# Side-chain swaps in a minibinder against ribosomal-protein-alanine N-acetyltransferase

The target is a bacterial ribosomal-protein-alanine N-acetyltransferase.

Target sequence: MKKLPYSVRPAAEEDLFQVVDIEARSNRPPWAIEAFRAELEKPHAHFWVVTDNETDAEVLAYAVFALPADQAHIQTVAVRPDHRRQGLAQHLLRKMISFAMKNEADSLILELRKGNEAAMKLYQSVGFDVIRSQEKFYPDGEGAYVMVYKTEREKLSGDPDVDFDAGGDAEKLPIGADGKPNLN

Starting binder sequence: MEEFLEFLKRLIPEYLRFLFIHFEYVAKEMKSDGYSDEEIEKELLKKFKKQVKSMKEDIEFFLKNQ

Here is the predicted structure of the unmutated complex.
Amino acid sequence: MKKLPYSVRPAAEEDLFQVVDIEARSNRPPWAIEAFRAELEKPHAHFWVVTDNETDAEVLAYAVFALPADQAHIQTVAVRPDHRRQGLAQHLLRKMISFAMKNEADSLILELRKGNEAAMKLYQSVGFDVIRSQEKFYPDGEGAYVMVYKTEREKLSGDPDVDFDAGGDAEKLPIGADGKPNLN
Amino acid sequence: MEEFLEFLKRLIPEYLRFLFIHFEYVAKEMKSDGYSDEEIEKELLKKFKKQVKSMKEDIEFFLKNQ
């Protein structure tokens, strides 16, 4: 099985229209472009895109997370509809987990719509567990699960640095990720 | 000034919500590892101070880039 030729890099202003287009097809309600623009420069924010290696310009997926102190908060992850189920979201999640461990976070957390079984399976497959259920969390009245990844393990020997290359195998998981609602 | 107050209106509740979730997680894990209540409280205060510092940095960034 060949690696997919994708790169992960920090997002830039020129990525935002493609990100917003993906977001509109992925979340309810979708984040506004201004929210993404703010994440480009916030001190504790990390906003990454997955791009096609051929051009480095075509955005295939993105993630936004914050690491303001000891816990990373995954705010949104989405994959362009025509590239879902090719392991892009799992690849992003593994990079986020590695980054959090390198920066000594004790956990990563996220919220997920209870009805999003595909995303639940994805997060569980990389090691997230449900720790809480909340009723009526989203604007339409849907409840959420709160999921946590524990990073309490010993310092990972040989862990790859976050280098923004897609040098590892793209995961061939059957499920892409849905983004989470904007909780702001 | 309206923009700053609207920024705080979004920032502060988000920090508090995640703080409580994080505190519950840390306390549960430390309790199961055998730490005393006093040790847990000390660790939570340390983490609270870090969160306040991070929130201050977000506010300072907003003020510099408004």

All structures and binding effects described here are computed, not measured.

## Step 1: Glu14Arg/Phe18Leu

In the binder's first helix, Glu14 hydrogen-bonds to target Gln75, and Phe18 rests against target His73, Ile109 and Glu111. Swapping both is predicted to be tolerated, and the starting design remains the parent. Leu18 retains the His73 and Ile109 contacts, so a smaller hydrophobic residue apparently can serve here. Arg14 loses the hydrogen bond and lies near the like charge of target Lys42.

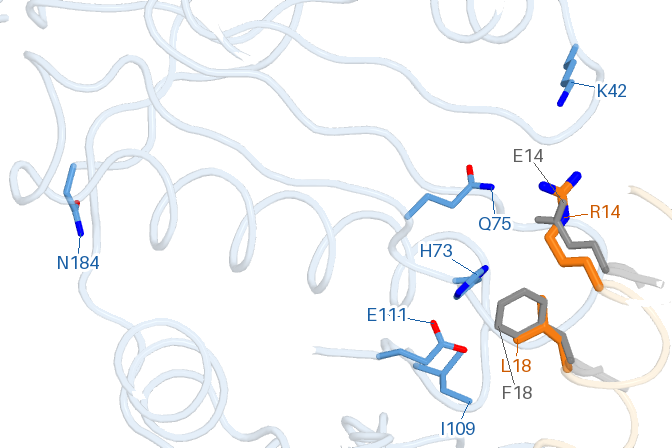
Glu14Arg/Phe18Leu beside target Lys42, His73, Gln75, Ile109 and Glu111, with old side chains in gray, new ones in orange and target residues in blue. Each close-up shows one of several predicted models, with close polar atoms joined by dashes; a bond that most other predictions lack is treated as absent in the text.

## Step 2: Lys50Met

Lys50, in the binder's second helix, forms a salt bridge with Asp70 in a target loop. Predicted binding is essentially unchanged with methionine, and the parent stays. The pose shifts, and Met50 lies against target Ala69 and Asp70. This packing may offset the lost charge pair.

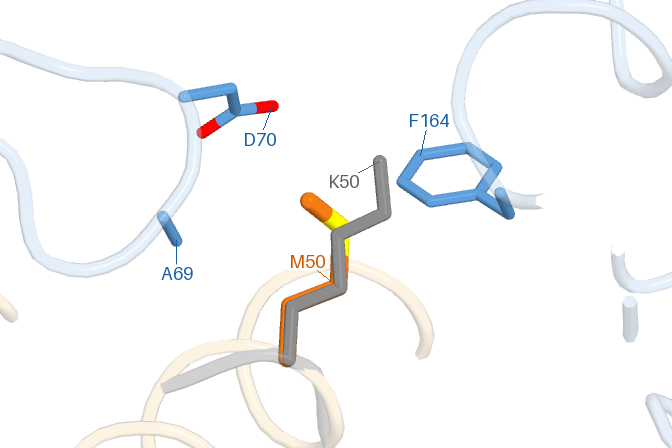
Lys50Met near target Ala69 and Asp70, with the old binder superimposed on the new pose.

## Step 3: Phe18Asn/Lys50Phe/Phe61Tyr

These swaps replace binder Phe18 on the target's strands, Lys50 at target Asp70, and Phe61 against target Glu41, Lys42 and Pro43. The variant is predicted to bind far worse and is dropped. It has no reliable pose. Small, polar asparagine may cover Phe18's patch poorly, but the three effects cannot be separated.

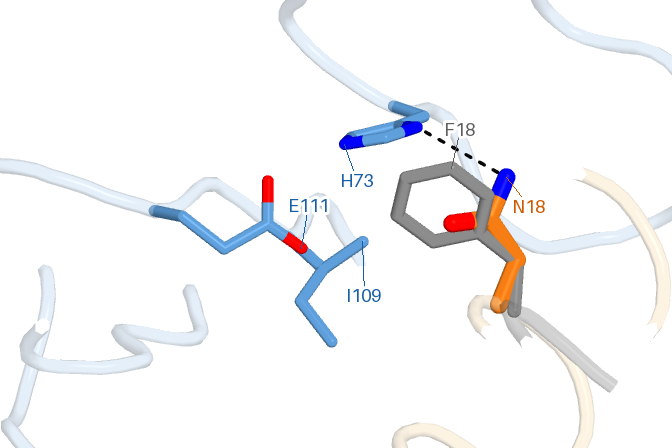
Phe18Asn beside target His73, Ile109 and Glu111.

## Step 4: Tyr15Glu

Tyr15, in the binder's first helix, leans on target Pro68. Glutamate here is predicted to be damaging and is not kept. Although the binding mode becomes uncertain, a likely reason is that a carboxylate makes a poorer partner for the nonpolar proline than an aromatic ring does.

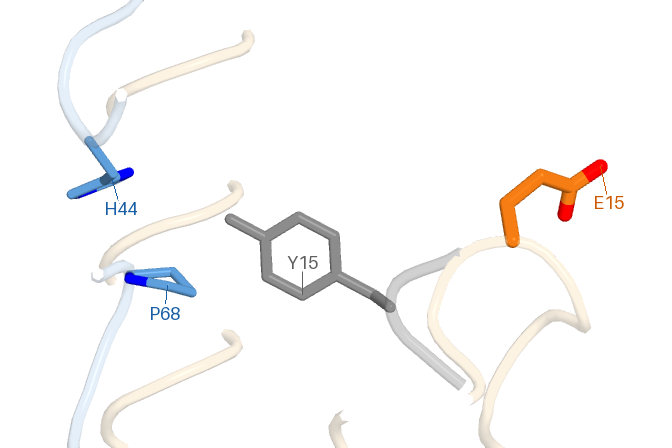
Tyr15Glu near target His44 and Pro68, with the variant overlaid on the parent's pose.

## Step 5: Tyr35His

Binder Tyr35 sits in a loop and makes no persistent target contact. The swap is predicted to be neutral, leaving the parent in place. His35 also stays clear of the target, which probably explains the result.

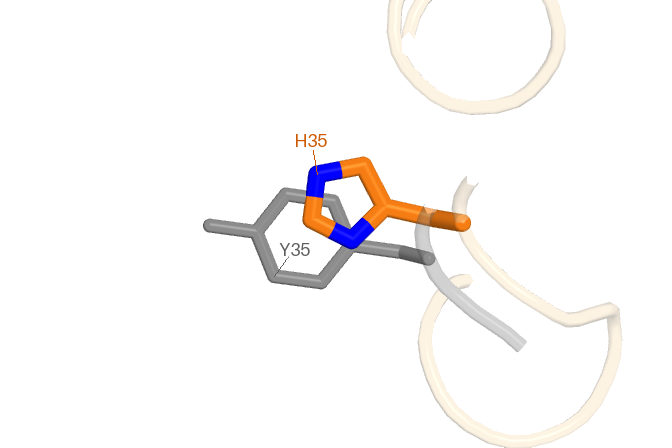
Tyr35His, with no target residue close enough to be drawn.

## Step 6: Lys50Arg/Ser54Gln

Binder Lys50 pairs with target Asp70, while Ser54, one turn along, touches target Pro68 and hydrogen-bonds to its backbone. The pair is predicted to bind worse and is discarded. No dependable pose emerges. Since arginine preserves the charge, crowding by the longer Gln54 is a plausible but unproven cause.

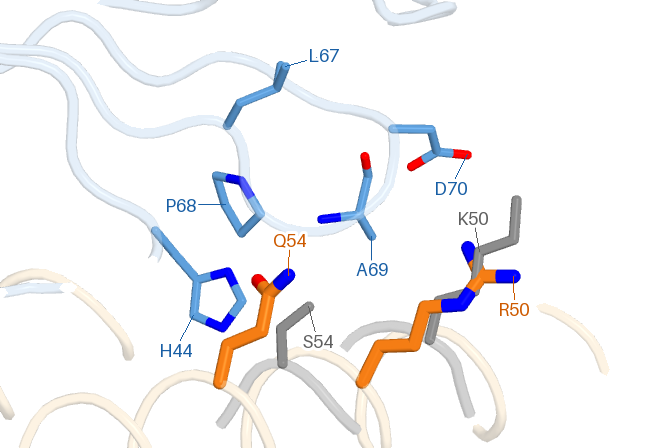
Lys50Arg/Ser54Gln beside target His44, Pro68, Ala69 and Asp70.

## Step 7: Glu14Leu/Tyr15Phe

In the parent, Glu14 bonds to target Gln75 and Tyr15 contacts target Pro68. The prediction is for worse binding, so the parent stands. The variant cannot be placed with confidence. Both swaps remove hydrogen-bonding groups, and either loss could matter.

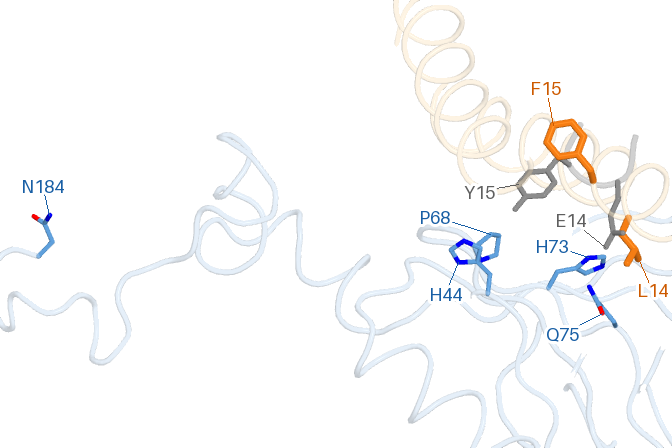
Glu14Leu/Tyr15Phe near target His44, Pro68, His73 and Gln75.

## Step 8: Phe18Leu/Glu29Phe/Lys50Asp

Binder Phe18 covers target His73, Ile109 and Glu111, while Glu29 and Lys50 form salt bridges with target Lys150 and Asp70, respectively. The combination is predicted to be severely damaging and is set aside. Its pose is unresolved. Leu18 is tolerated in step 1, so suspicion falls on the other swaps, which remove both bridges and could bring Asp50 against the like-charged target Asp70.

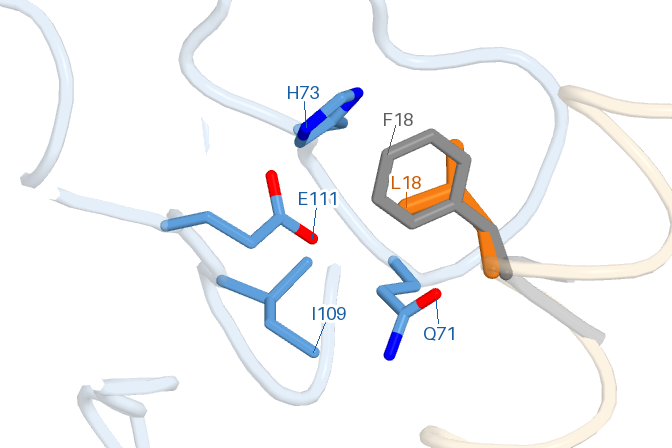
Phe18Leu beside target Gln71, His73, Ile109 and Glu111.

## Step 9: His22Ser/Ser54Tyr

His22, in the binder's first helix, contacts target Asp70 and Gln71 and hydrogen-bonds to Asp106; Ser54 adjoins target Pro68. This variant is predicted to bind worse and is not retained. Without a trustworthy pose the cause is open: Ser22 may be too short to reach its partners, or Tyr54 too bulky.

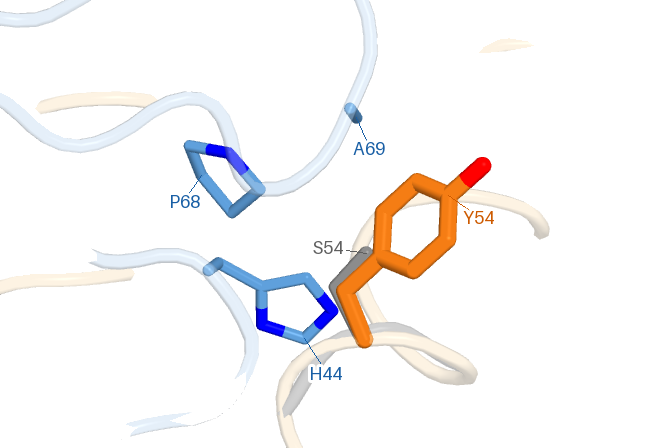
Ser54Tyr near target His44, Pro68 and Ala69, with the variant overlaid on the parent's pose.

## Step 10: Phe18Ile/Lys47His/Phe61Met

Binder Phe18 lies on the target's strands, Lys47 forms salt bridges with target Asp70 and Asp106, and Phe61 meets target Glu41 through Pro43. Together the swaps are predicted to be damaging, and the parent is kept. No clear binding mode results. Largely uncharged histidine probably weakens the bridges, though losing either phenylalanine may contribute.

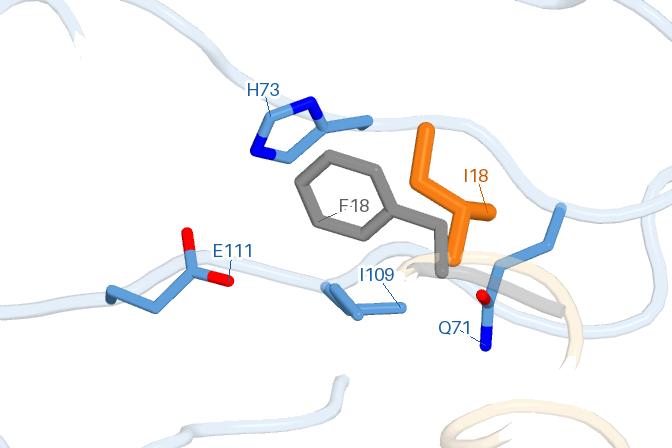
Phe18Ile near target Gln71, His73, Ile109 and Glu111, with the variant overlaid on the parent's pose.

## Step 11: Gln51Tyr

Gln51, in the binder's second helix, touches target Ala69. With tyrosine, the design is predicted to bind far better and becomes the parent. Tyr51 covers both Pro68 and Ala69 of the target, while binder Phe18 trades target Ile109 and Glu111 for Ala66 and Pro68. The gain likely comes from enclosing this nonpolar stretch with aromatic rings.

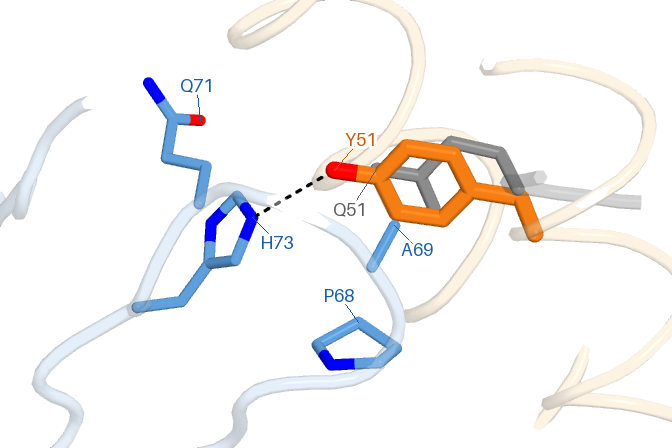
Gln51Tyr beside target Pro68, Ala69, Gln71 and His73.

## Step 12: Glu57Gln/Asp58Gly

Late in the binder's second helix, Glu57 and Asp58 both hydrogen-bond to target His44, and Asp58 also touches target Lys42. Their replacement is predicted to be tolerated but is not carried forward. Gln57 has no lasting contact, and Gly58 only grazes target Pro43. Binder Glu14 and Tyr15 now engage His44, perhaps compensating.

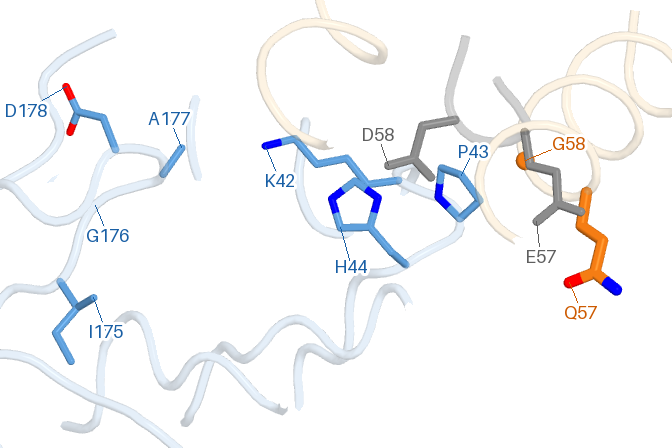
Glu57Gln/Asp58Gly near target Lys42, Pro43 and His44.

## Step 13: Lys50Met/Phe61His

Binder Lys50 pairs with target Asp70, and Phe61 rests on target Glu41 and Pro43. The double swap is predicted to be advantageous and gives the next parent. Met50 contacts target Ala69 and Asp70, while His61 keeps the Pro43 contact and hydrogen-bonds to the backbone of Glu41. That bond may help, given that Met50 alone is neutral in step 2, but the parent differs and neither swap is isolated here.

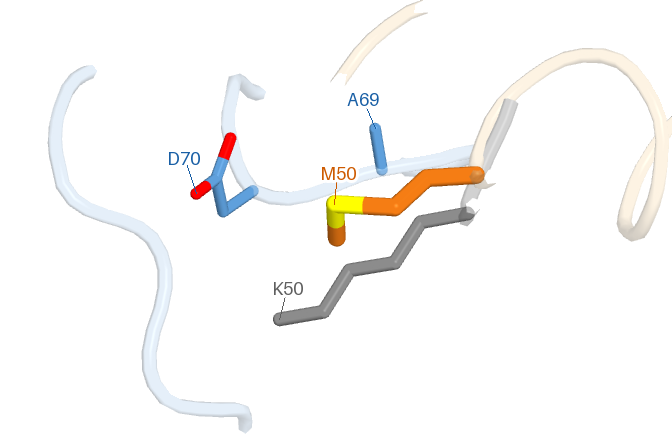
Lys50Met beside target Ala69 and Asp70.

## Step 14: Arg10Leu/Glu14Arg/Asp58Thr

Binder Arg10 brushes target Glu34 and Ala38. Glu14 now pairs with target Lys42 and bonds to Gln75, close to the like-charged Glu39. Asp58 contacts target Lys42 through His44. The variant is predicted to bind much worse and is dropped.

The pose moves: Leu10 has no stable contact, Arg14 just reaches Gln75, and Thr58 retains only Lys42. Binder Phe7 and Leu11 also leave Lys42, and Tyr15 leaves target Pro68. Since Arg14 and a swap at 58 each appear in tolerated variants, the damage may reflect accumulated losses.

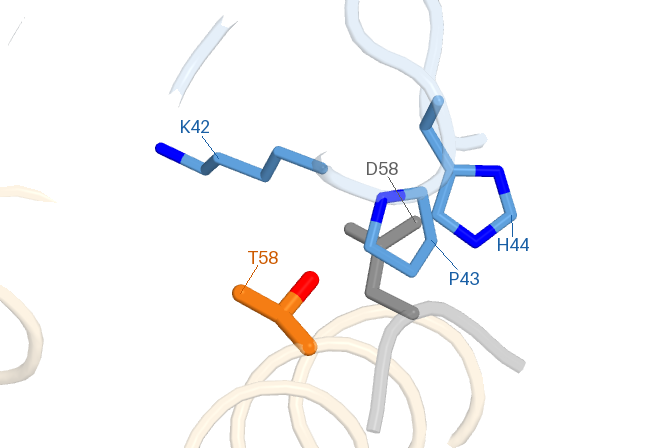
Asp58Thr near target Lys42, Pro43 and His44.

## Step 15: Ser54Ala

Binder Ser54 sits against target His44 and Pro68, hydrogen-bonding to the proline's backbone. Alanine is predicted to be tolerated, and the parent keeps serine. Ala54 preserves both packing contacts without the bond. Taken with the glutamine and tyrosine variants, this suggests that small size matters more than the hydroxyl.

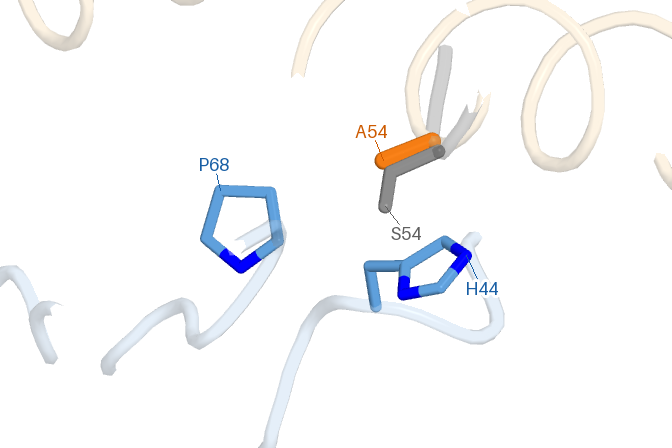
Ser54Ala beside target His44 and Pro68.

## Step 16: Glu14Gln/Glu24Asp/Lys28Gln

Along the binder's first helix, Glu14 engages target Lys42 and Gln75 near Glu39, Glu24 forms a salt bridge with target Arg132, and Lys28 bonds to the backbone of target Ile131. These swaps are predicted to be advantageous and are kept. Gln14 hydrogen-bonds to both Glu39 and Lys42, Asp24 preserves the bridge, and Gln28 lightly touches Arg132. Neutral amides may ease repulsion from Glu39 and Arg132, although no swap can be credited individually.

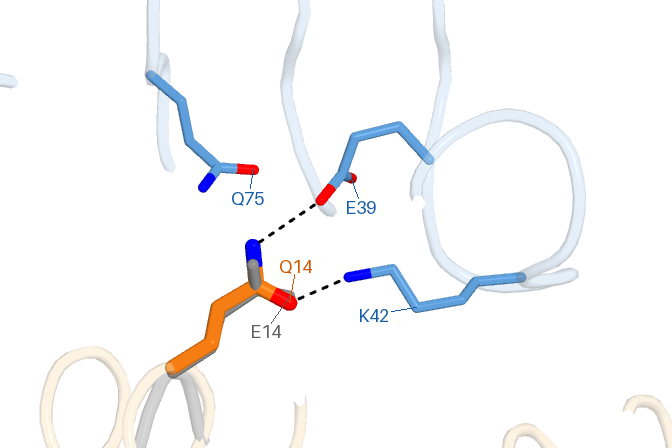
Glu14Gln beside target Glu39, Lys42 and Gln75.

## The final design and the target's preferences

The best design carries Glu14Gln/Glu24Asp/Lys28Gln/Lys50Met/Gln51Tyr/Phe61His. It is predicted to bind far better than the starting design, with a confidently modelled interface.

Final binder sequence: MEEFLEFLKRLIPQYLRFLFIHFDYVAQEMKSDGYSDEEIEKELLKKFKMYVKSMKEDIEHFLKNQ

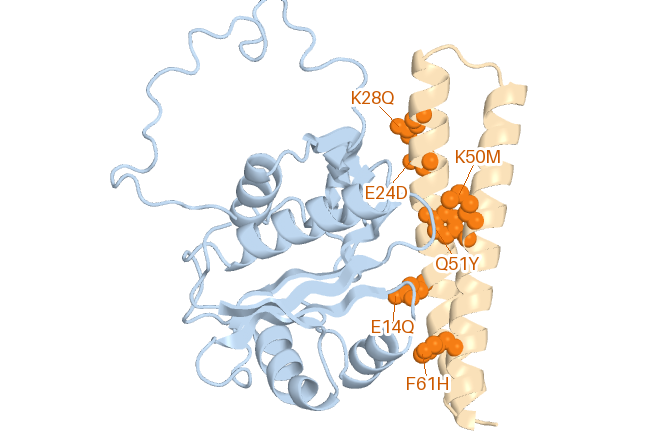
The final complex, with the target in pale blue, the binder in pale orange and side chains that differ from the start as orange spheres.

Above all, the predictions favor aromatic cover around target Pro68 and Ala69. Binder Tyr51 provides the clearest single gain and, in the final model, also hydrogen-bonds to target His73. Tyr15 and Phe18 complete the cluster, and position 54 appears to need a small residue. On the target's strands, binder Ile21 covers His73 and Ile109, and Tyr25 covers Ile131 and Val148.

Around this core, the favored design pairs binder Arg17, Asp24, Glu29 and Lys47 with target Glu111, Arg132, Lys150 and Asp70, respectively. Near target Glu39 through Pro43, it uses hydrogen-bonding side chains at binder positions 14 and 61. Position 50 accepts lysine or methionine, while 35 and the pair at 57 and 58 allow some change.

The predictions argue against glutamate at binder position 15. With less certainty, since these swaps come in groups, they also disfavor bulk at 54, a small polar residue at 18, an acid at 50, and giving up several salt bridges at once.